A nanobody against the bacterial UPF0235 protein ENN18_04620

A glycine sits just past the end of a helix in the bacterial UPF0235 protein ENN18_04620. With no side chain to offer, it presents bare backbone to the nanobody that covers it. Everything said here about structure and binding comes from prediction, and none of it has been measured.

The target: MFLQPSTDGVLLRVYVQPKASREGIAGYHGDALKIRLKAPPVEGEANAACIRFLASLFGLPQTNLSIKTGHKSRLKLIEMEGVSIEEIRKVIVAQPALSS

The starting nanobody: QVQLVESGGGLVQAGDSLTLSCAASGRTDGIYYTGWFRQHPGKEREFVASIRAEDGRTYYADSVKGRFTISRDDVKNMVYLQMNSLKPEDTAVYYCAALVETYRGGELQVIQYWGQGTQVTVSS

Numbering runs sequentially along each chain, with no antibody scheme. The glycine is target G59, in a stretch from S56 to P61 that meets the binder's CDR1, CDR2 and framework residues F37 and F47, as well as Q112 of CDR3. Other CDR3 residues lie along target V91, A94 and P96. A script picks each swap and applies it to the incumbent, the best design so far. Swaps always refer to binder residues.

Looking at Y33R in the first trial, the predicted binding verdict is strongly unfavorable. This CDR1 tyrosine hydrogen-bonds to the backbone of target S56 and L57 and rests against F58 and G59. With arginine, the nanobody has no reliable placement. A flexible, charged chain is probably a poor substitute for a flat ring lying on backbone.

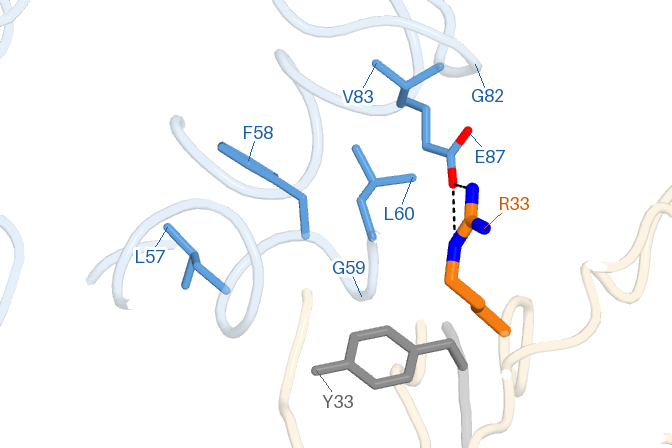
Y33R, with the old side chain in gray, the new one in orange and target residues, including L57, F58 and G59, in blue. Throughout, dashed lines are the polar contacts of just the one model drawn; the text goes by what most predictions agree on, which may be fewer bonds.

The T102V variant is predicted to bind far more weakly than the incumbent. T102, in CDR3, has no lasting contact with the target, yet trading its hydroxyl for a methyl leaves the docking uncertain. The contacts do not explain this, though the hydroxyl might help shape the loop.

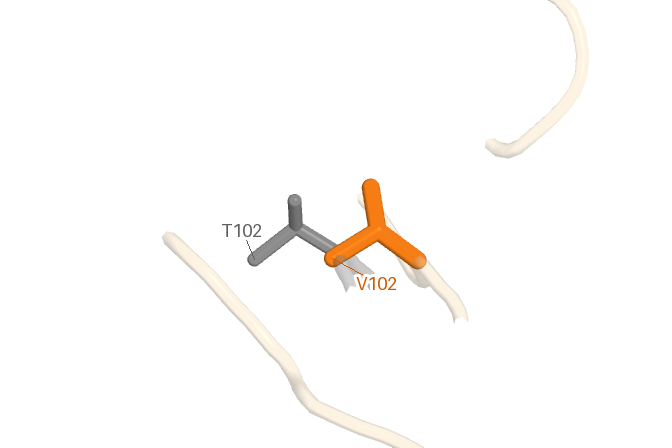
T102V, with no target residue near enough to be drawn.

In the S50F variant, the modelled bond with the target is much weaker than in the incumbent. The small CDR2 serine hydrogen-bonds to the backbone of target G59. Phenylalanine cannot make that bond and probably crowds a close approach, and no dependable complex emerges.

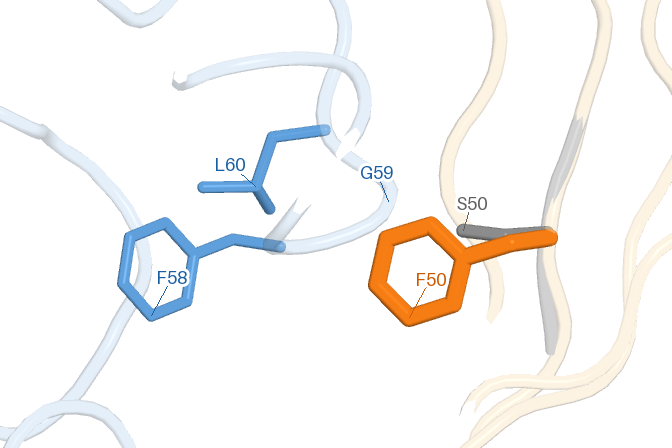
S50F laid onto the earlier design's pose, beside target F58, G59 and L60.

For R57L, the computed verdict is unfavorable. The CDR2 arginine donates a hydrogen bond to the backbone of target G82, while the leucine variant finds no clear position. Leucine is shorter and has no side-chain donor, which may account for the loss.

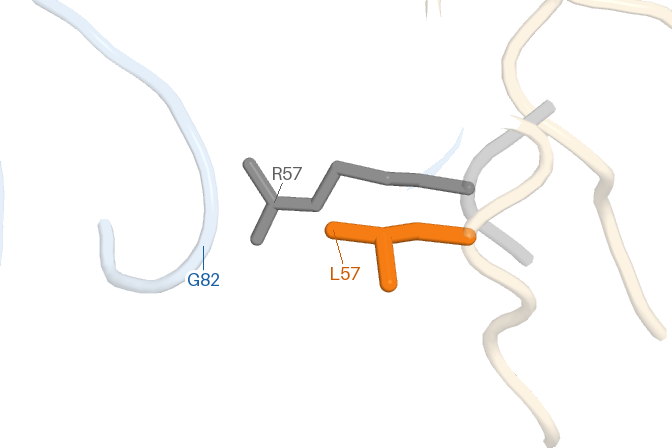
R57L next to target G82.

Q112Y is expected to bind far less well than the incumbent. The CDR3 glutamine hydrogen-bonds to the backbone of target S56, and with tyrosine the binding mode is unresolved. Tyrosine can donate a hydrogen bond too, but its rigid ring presumably cannot put the donor in the same place.

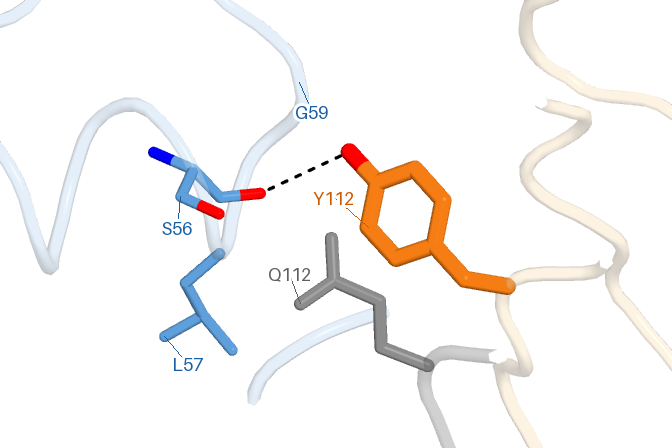
Q112Y beside target S56, L57 and G59.

With L99F, the predicted hold on the target is much weaker. Binder L99, in CDR3, makes a hydrophobic contact with target V91. Phenylalanine keeps the greasy character but yields no trustworthy placement, suggesting that a larger, flatter group does not fit.

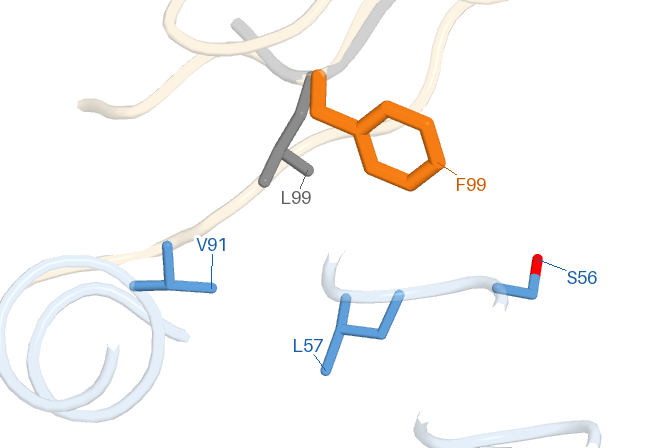
L99F laid onto the earlier design's pose, near target S56, L57 and V91.

Looking at L99N, the computed verdict is strongly unfavorable. Asparagine is close to leucine in shape, but it would offer a polar amide to target V91, and the docking is again uncertain. Together, the two swaps suggest that this position needs both modest size and a nonpolar surface.

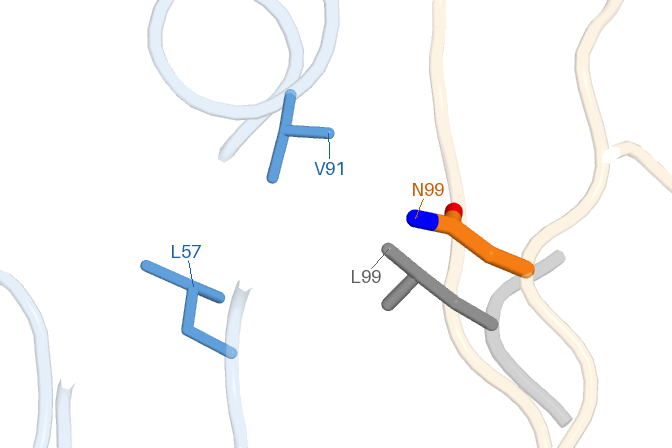
L99N near target L57 and V91.

The E54D variant is predicted to bind more tightly than the incumbent. Neither glutamate nor aspartate at this CDR2 position keeps a steady contact with the target. What changes is nearby, where binder R57 gains a salt bridge to target E87. Shortening the acid may free or reorient that arginine, so the benefit looks indirect. E54D is carried forward.

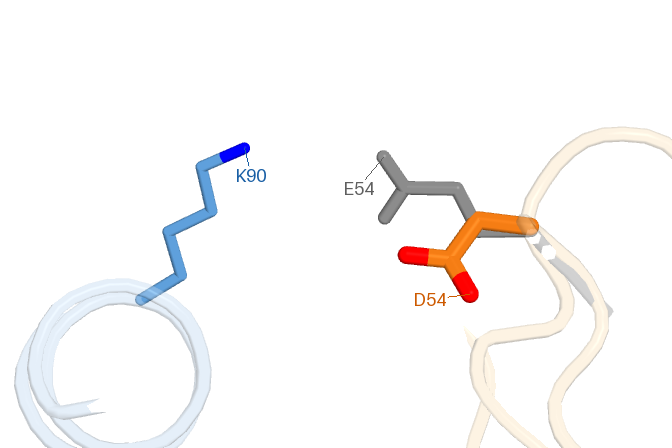
E54D with target K90.

In the Y59A variant, the modelled bond with the target is far weaker than in the incumbent. Binder Y59, in CDR2, lies across target L60 and P61 and hydrogen-bonds to the backbone of G82. Alanine has neither the ring nor the hydroxyl, which probably explains why no stable arrangement is found.

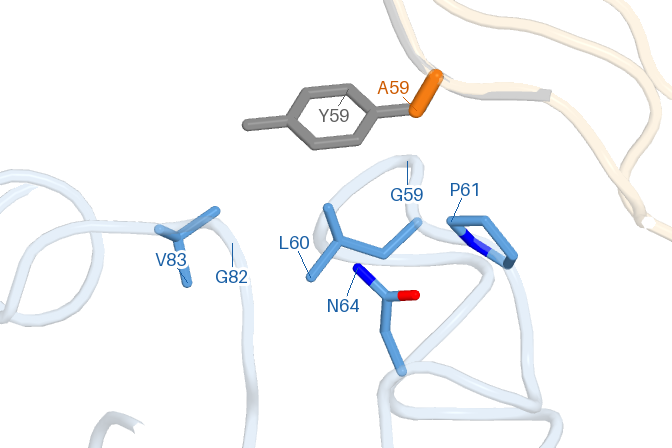
Y59A laid onto the earlier design's pose, near target L60, P61 and G82.

For Y32S, the predicted verdict is heavily unfavorable. This CDR1 tyrosine leans on target V91, as binder L99 does. Serine retains a hydroxyl but leaves the nanobody without a convincing position, so the ring's cover of the valine is the likely loss.

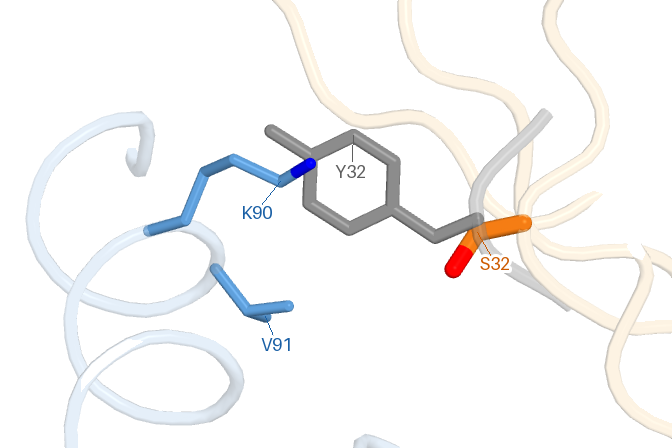
Y32S beside target K90 and V91.

Y33H is expected to bind much more weakly than the incumbent. In the E54D background, Y33 hydrogen-bonds to the backbone of target S56, L57 and G59 and lies against L57 through G59. Histidine is aromatic and can donate a hydrogen bond, but it gives no reliable complex, perhaps because its reach is too short.

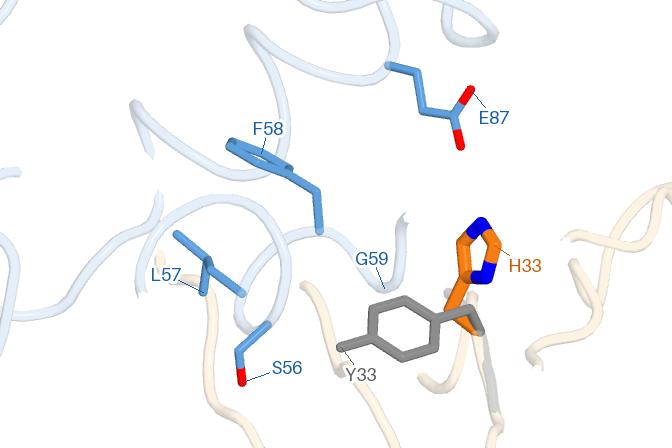
Y33H laid onto the earlier design's pose, beside target S56 through G59 and E87.

With Y33F, the computed hold on the target is far weaker. This is the cleanest test of the tyrosine, since only the hydroxyl goes. The ring alone cannot secure a placement, which points to the hydrogen bonding with the target backbone around S56 as a key contribution.

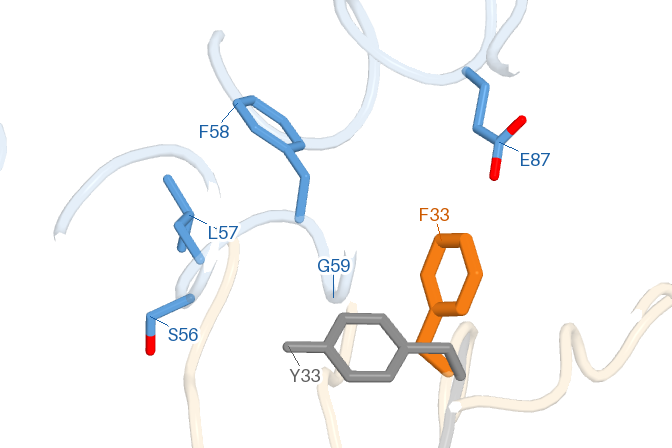
Y33F laid onto the earlier design's pose, beside target S56 through G59 and E87.

Looking at V110L, the predicted verdict is favorable. The CDR3 valine touches target A94, and its main chain hydrogen-bonds to the backbone of A94 and to Q95. Leucine keeps all of this and extends to target K90 and V91, while binder I111 comes to rest on target P96. The longer side chain seems to cover more of the helix without disturbing the main-chain pairing. V110L joins E54D in the incumbent.

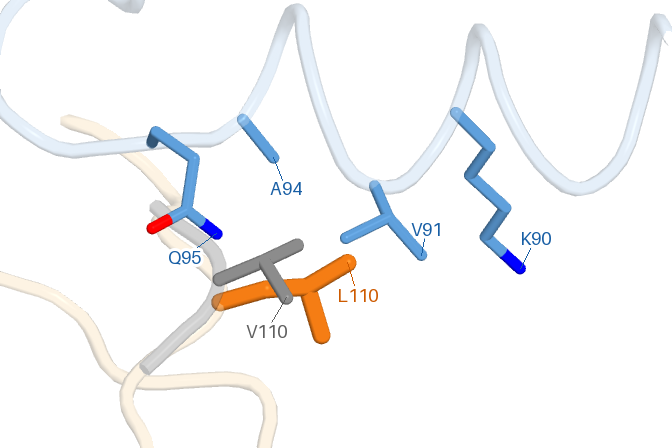
V110L against target K90, V91, A94 and Q95.

The R57S variant is predicted to bind more weakly than the incumbent. The arginine's salt bridge to target E87 disappears, and serine makes no lasting contact in its place. Binder Y32 now touches E87, but binder I111 loses target P96. As with R57L, the likely lesson is that this position needs a long side chain with a charged, hydrogen-bonding tip.

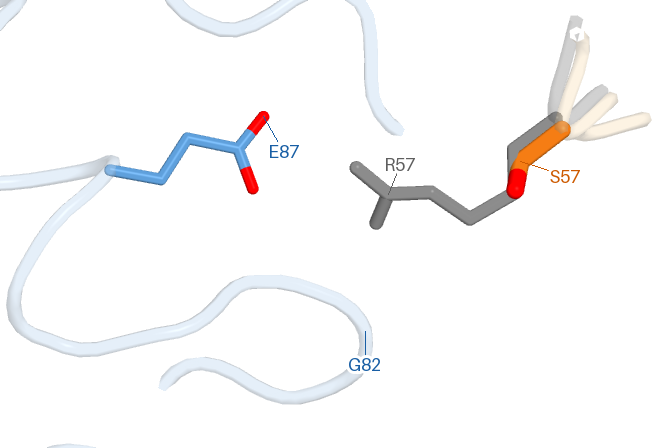
R57S near target G82 and E87.

In the Y33H variant, now built on E54D+V110L, the modelled bond with the target is much weaker than in the incumbent. The tyrosine here bonds to the backbone of target S56 and L57 and sits against F58 and G59. Histidine again leaves the docking unsettled, so the extra CDR3 contacts apparently do not compensate.

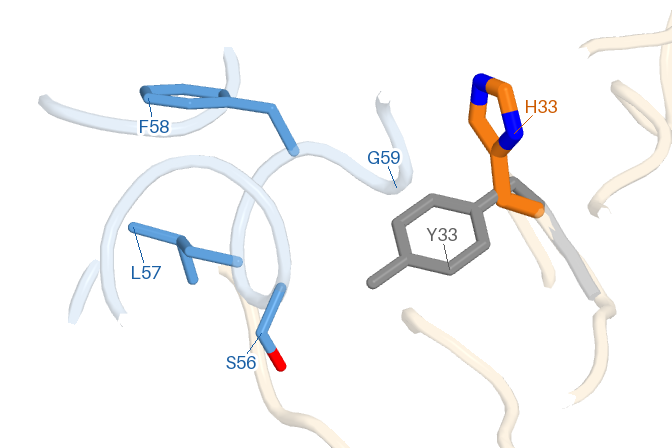
Y33H laid onto the earlier design's pose, next to target S56, L57, F58 and G59.

For S50N, the computed verdict is strongly unfavorable. Asparagine could in principle replace the serine's hydrogen bond to the backbone of target G59, yet no credible complex results. With both a polar and a nonpolar larger residue faring badly, lack of room over the glycine is the simplest reading.

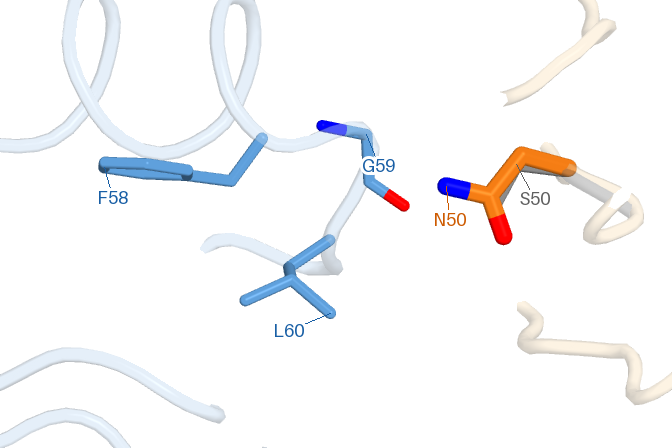
S50N laid onto the earlier design's pose, next to target F58, G59 and L60.

Y59S is expected to bind far less well than the incumbent. Serine has a hydroxyl, but presumably too near the main chain to reach target G82, and no ring to cover L60 and P61. As with alanine, the placement becomes uncertain. Neither swap separates the value of the ring from that of the hydrogen bond.

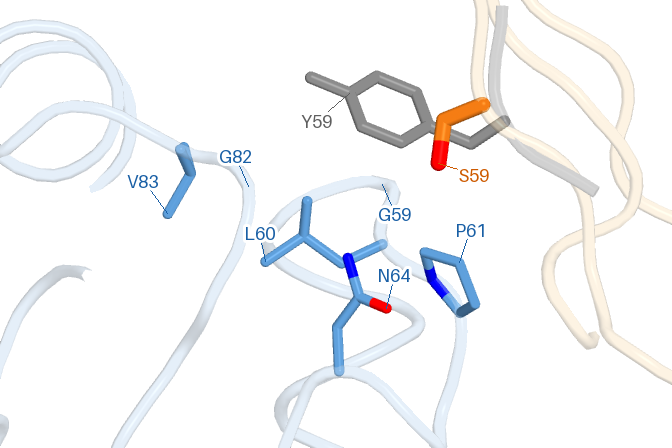
Y59S near target L60, P61 and G82.

With E107I, the predicted hold on the target is stronger. In the incumbent, this CDR3 glutamate hydrogen-bonds to target S99 and touches S100, the end of the chain. Isoleucine gives up the hydrogen bond and nestles against both serines. An exposed hydrogen bond may be worth little, and removing a negative charge near the target's C-terminus could also help, although chain ends are often mobile and this reading is tentative. E107I is carried forward.

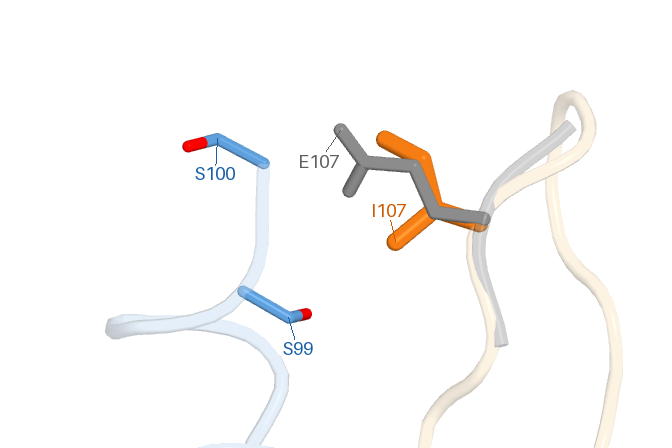
E107I beside target S99 and S100.

Looking at Y33F on the E54D+V110L+E107I background, the predicted verdict is strongly unfavorable. The tyrosine still bonds to the backbone of target S56 and lies along L57, F58 and G59. Without its hydroxyl, the nanobody once more has no dependable position, in keeping with the earlier phenylalanine trial.

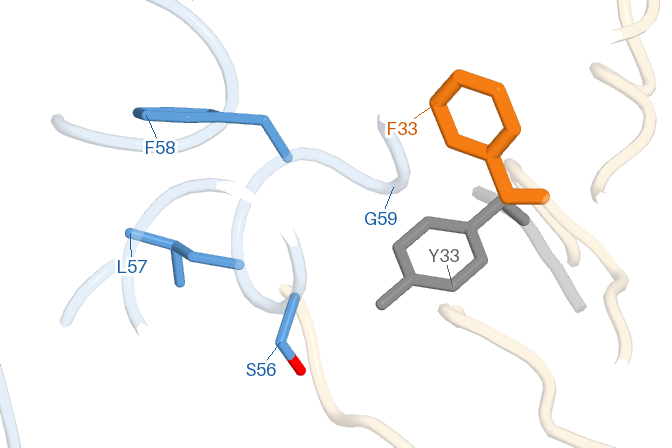
Y33F near target S56, L57, F58 and G59.

The best design overall is E54D+V110L+E107I. It is predicted to bind far better than the starting nanobody, and its interface is modelled with confidence.

Its sequence: QVQLVESGGGLVQAGDSLTLSCAASGRTDGIYYTGWFRQHPGKEREFVASIRADDGRTYYADSVKGRFTISRDDVKNMVYLQMNSLKPEDTAVYYCAALVETYRGGILQLIQYWGQGTQVTVSS

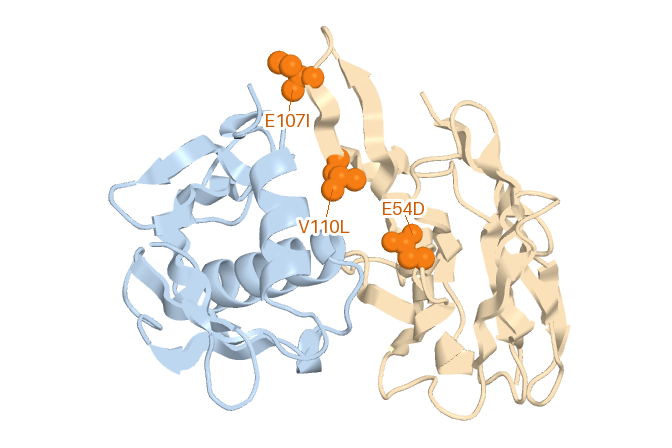
The whole final complex, with the target in pale blue, the binder in pale orange and the side chains changed by E54D+V110L+E107I as orange spheres.

The predictions favor a binder that fits closely to the target's exposed backbone from S56 to G59. That calls for tyrosine, hydroxyl included, at binder position 33, a small serine at 50 and glutamine at 112. Beside these, tyrosine at binder position 59 spans target L60, P61 and G82, and arginine at 57 pairs with target E87, apparently helped by aspartate at 54. Binder F37, E44, F47 and R52 also meet the target, but were never varied.

Around target V91 and A94, the predictions favor well-fitted hydrophobic cover: tyrosine at binder position 32 and leucine at both 99 and 110, with the main chain of 110 paired to the target. At the target's tail, isoleucine is preferred to glutamate at binder position 107. They disfavor enlarging binder positions 50 and 99, making 99 polar, putting a ring at 112, trimming any of the tested tyrosines or removing the arginine at 57. Even binder T102, with no steady target contact, is best left in place.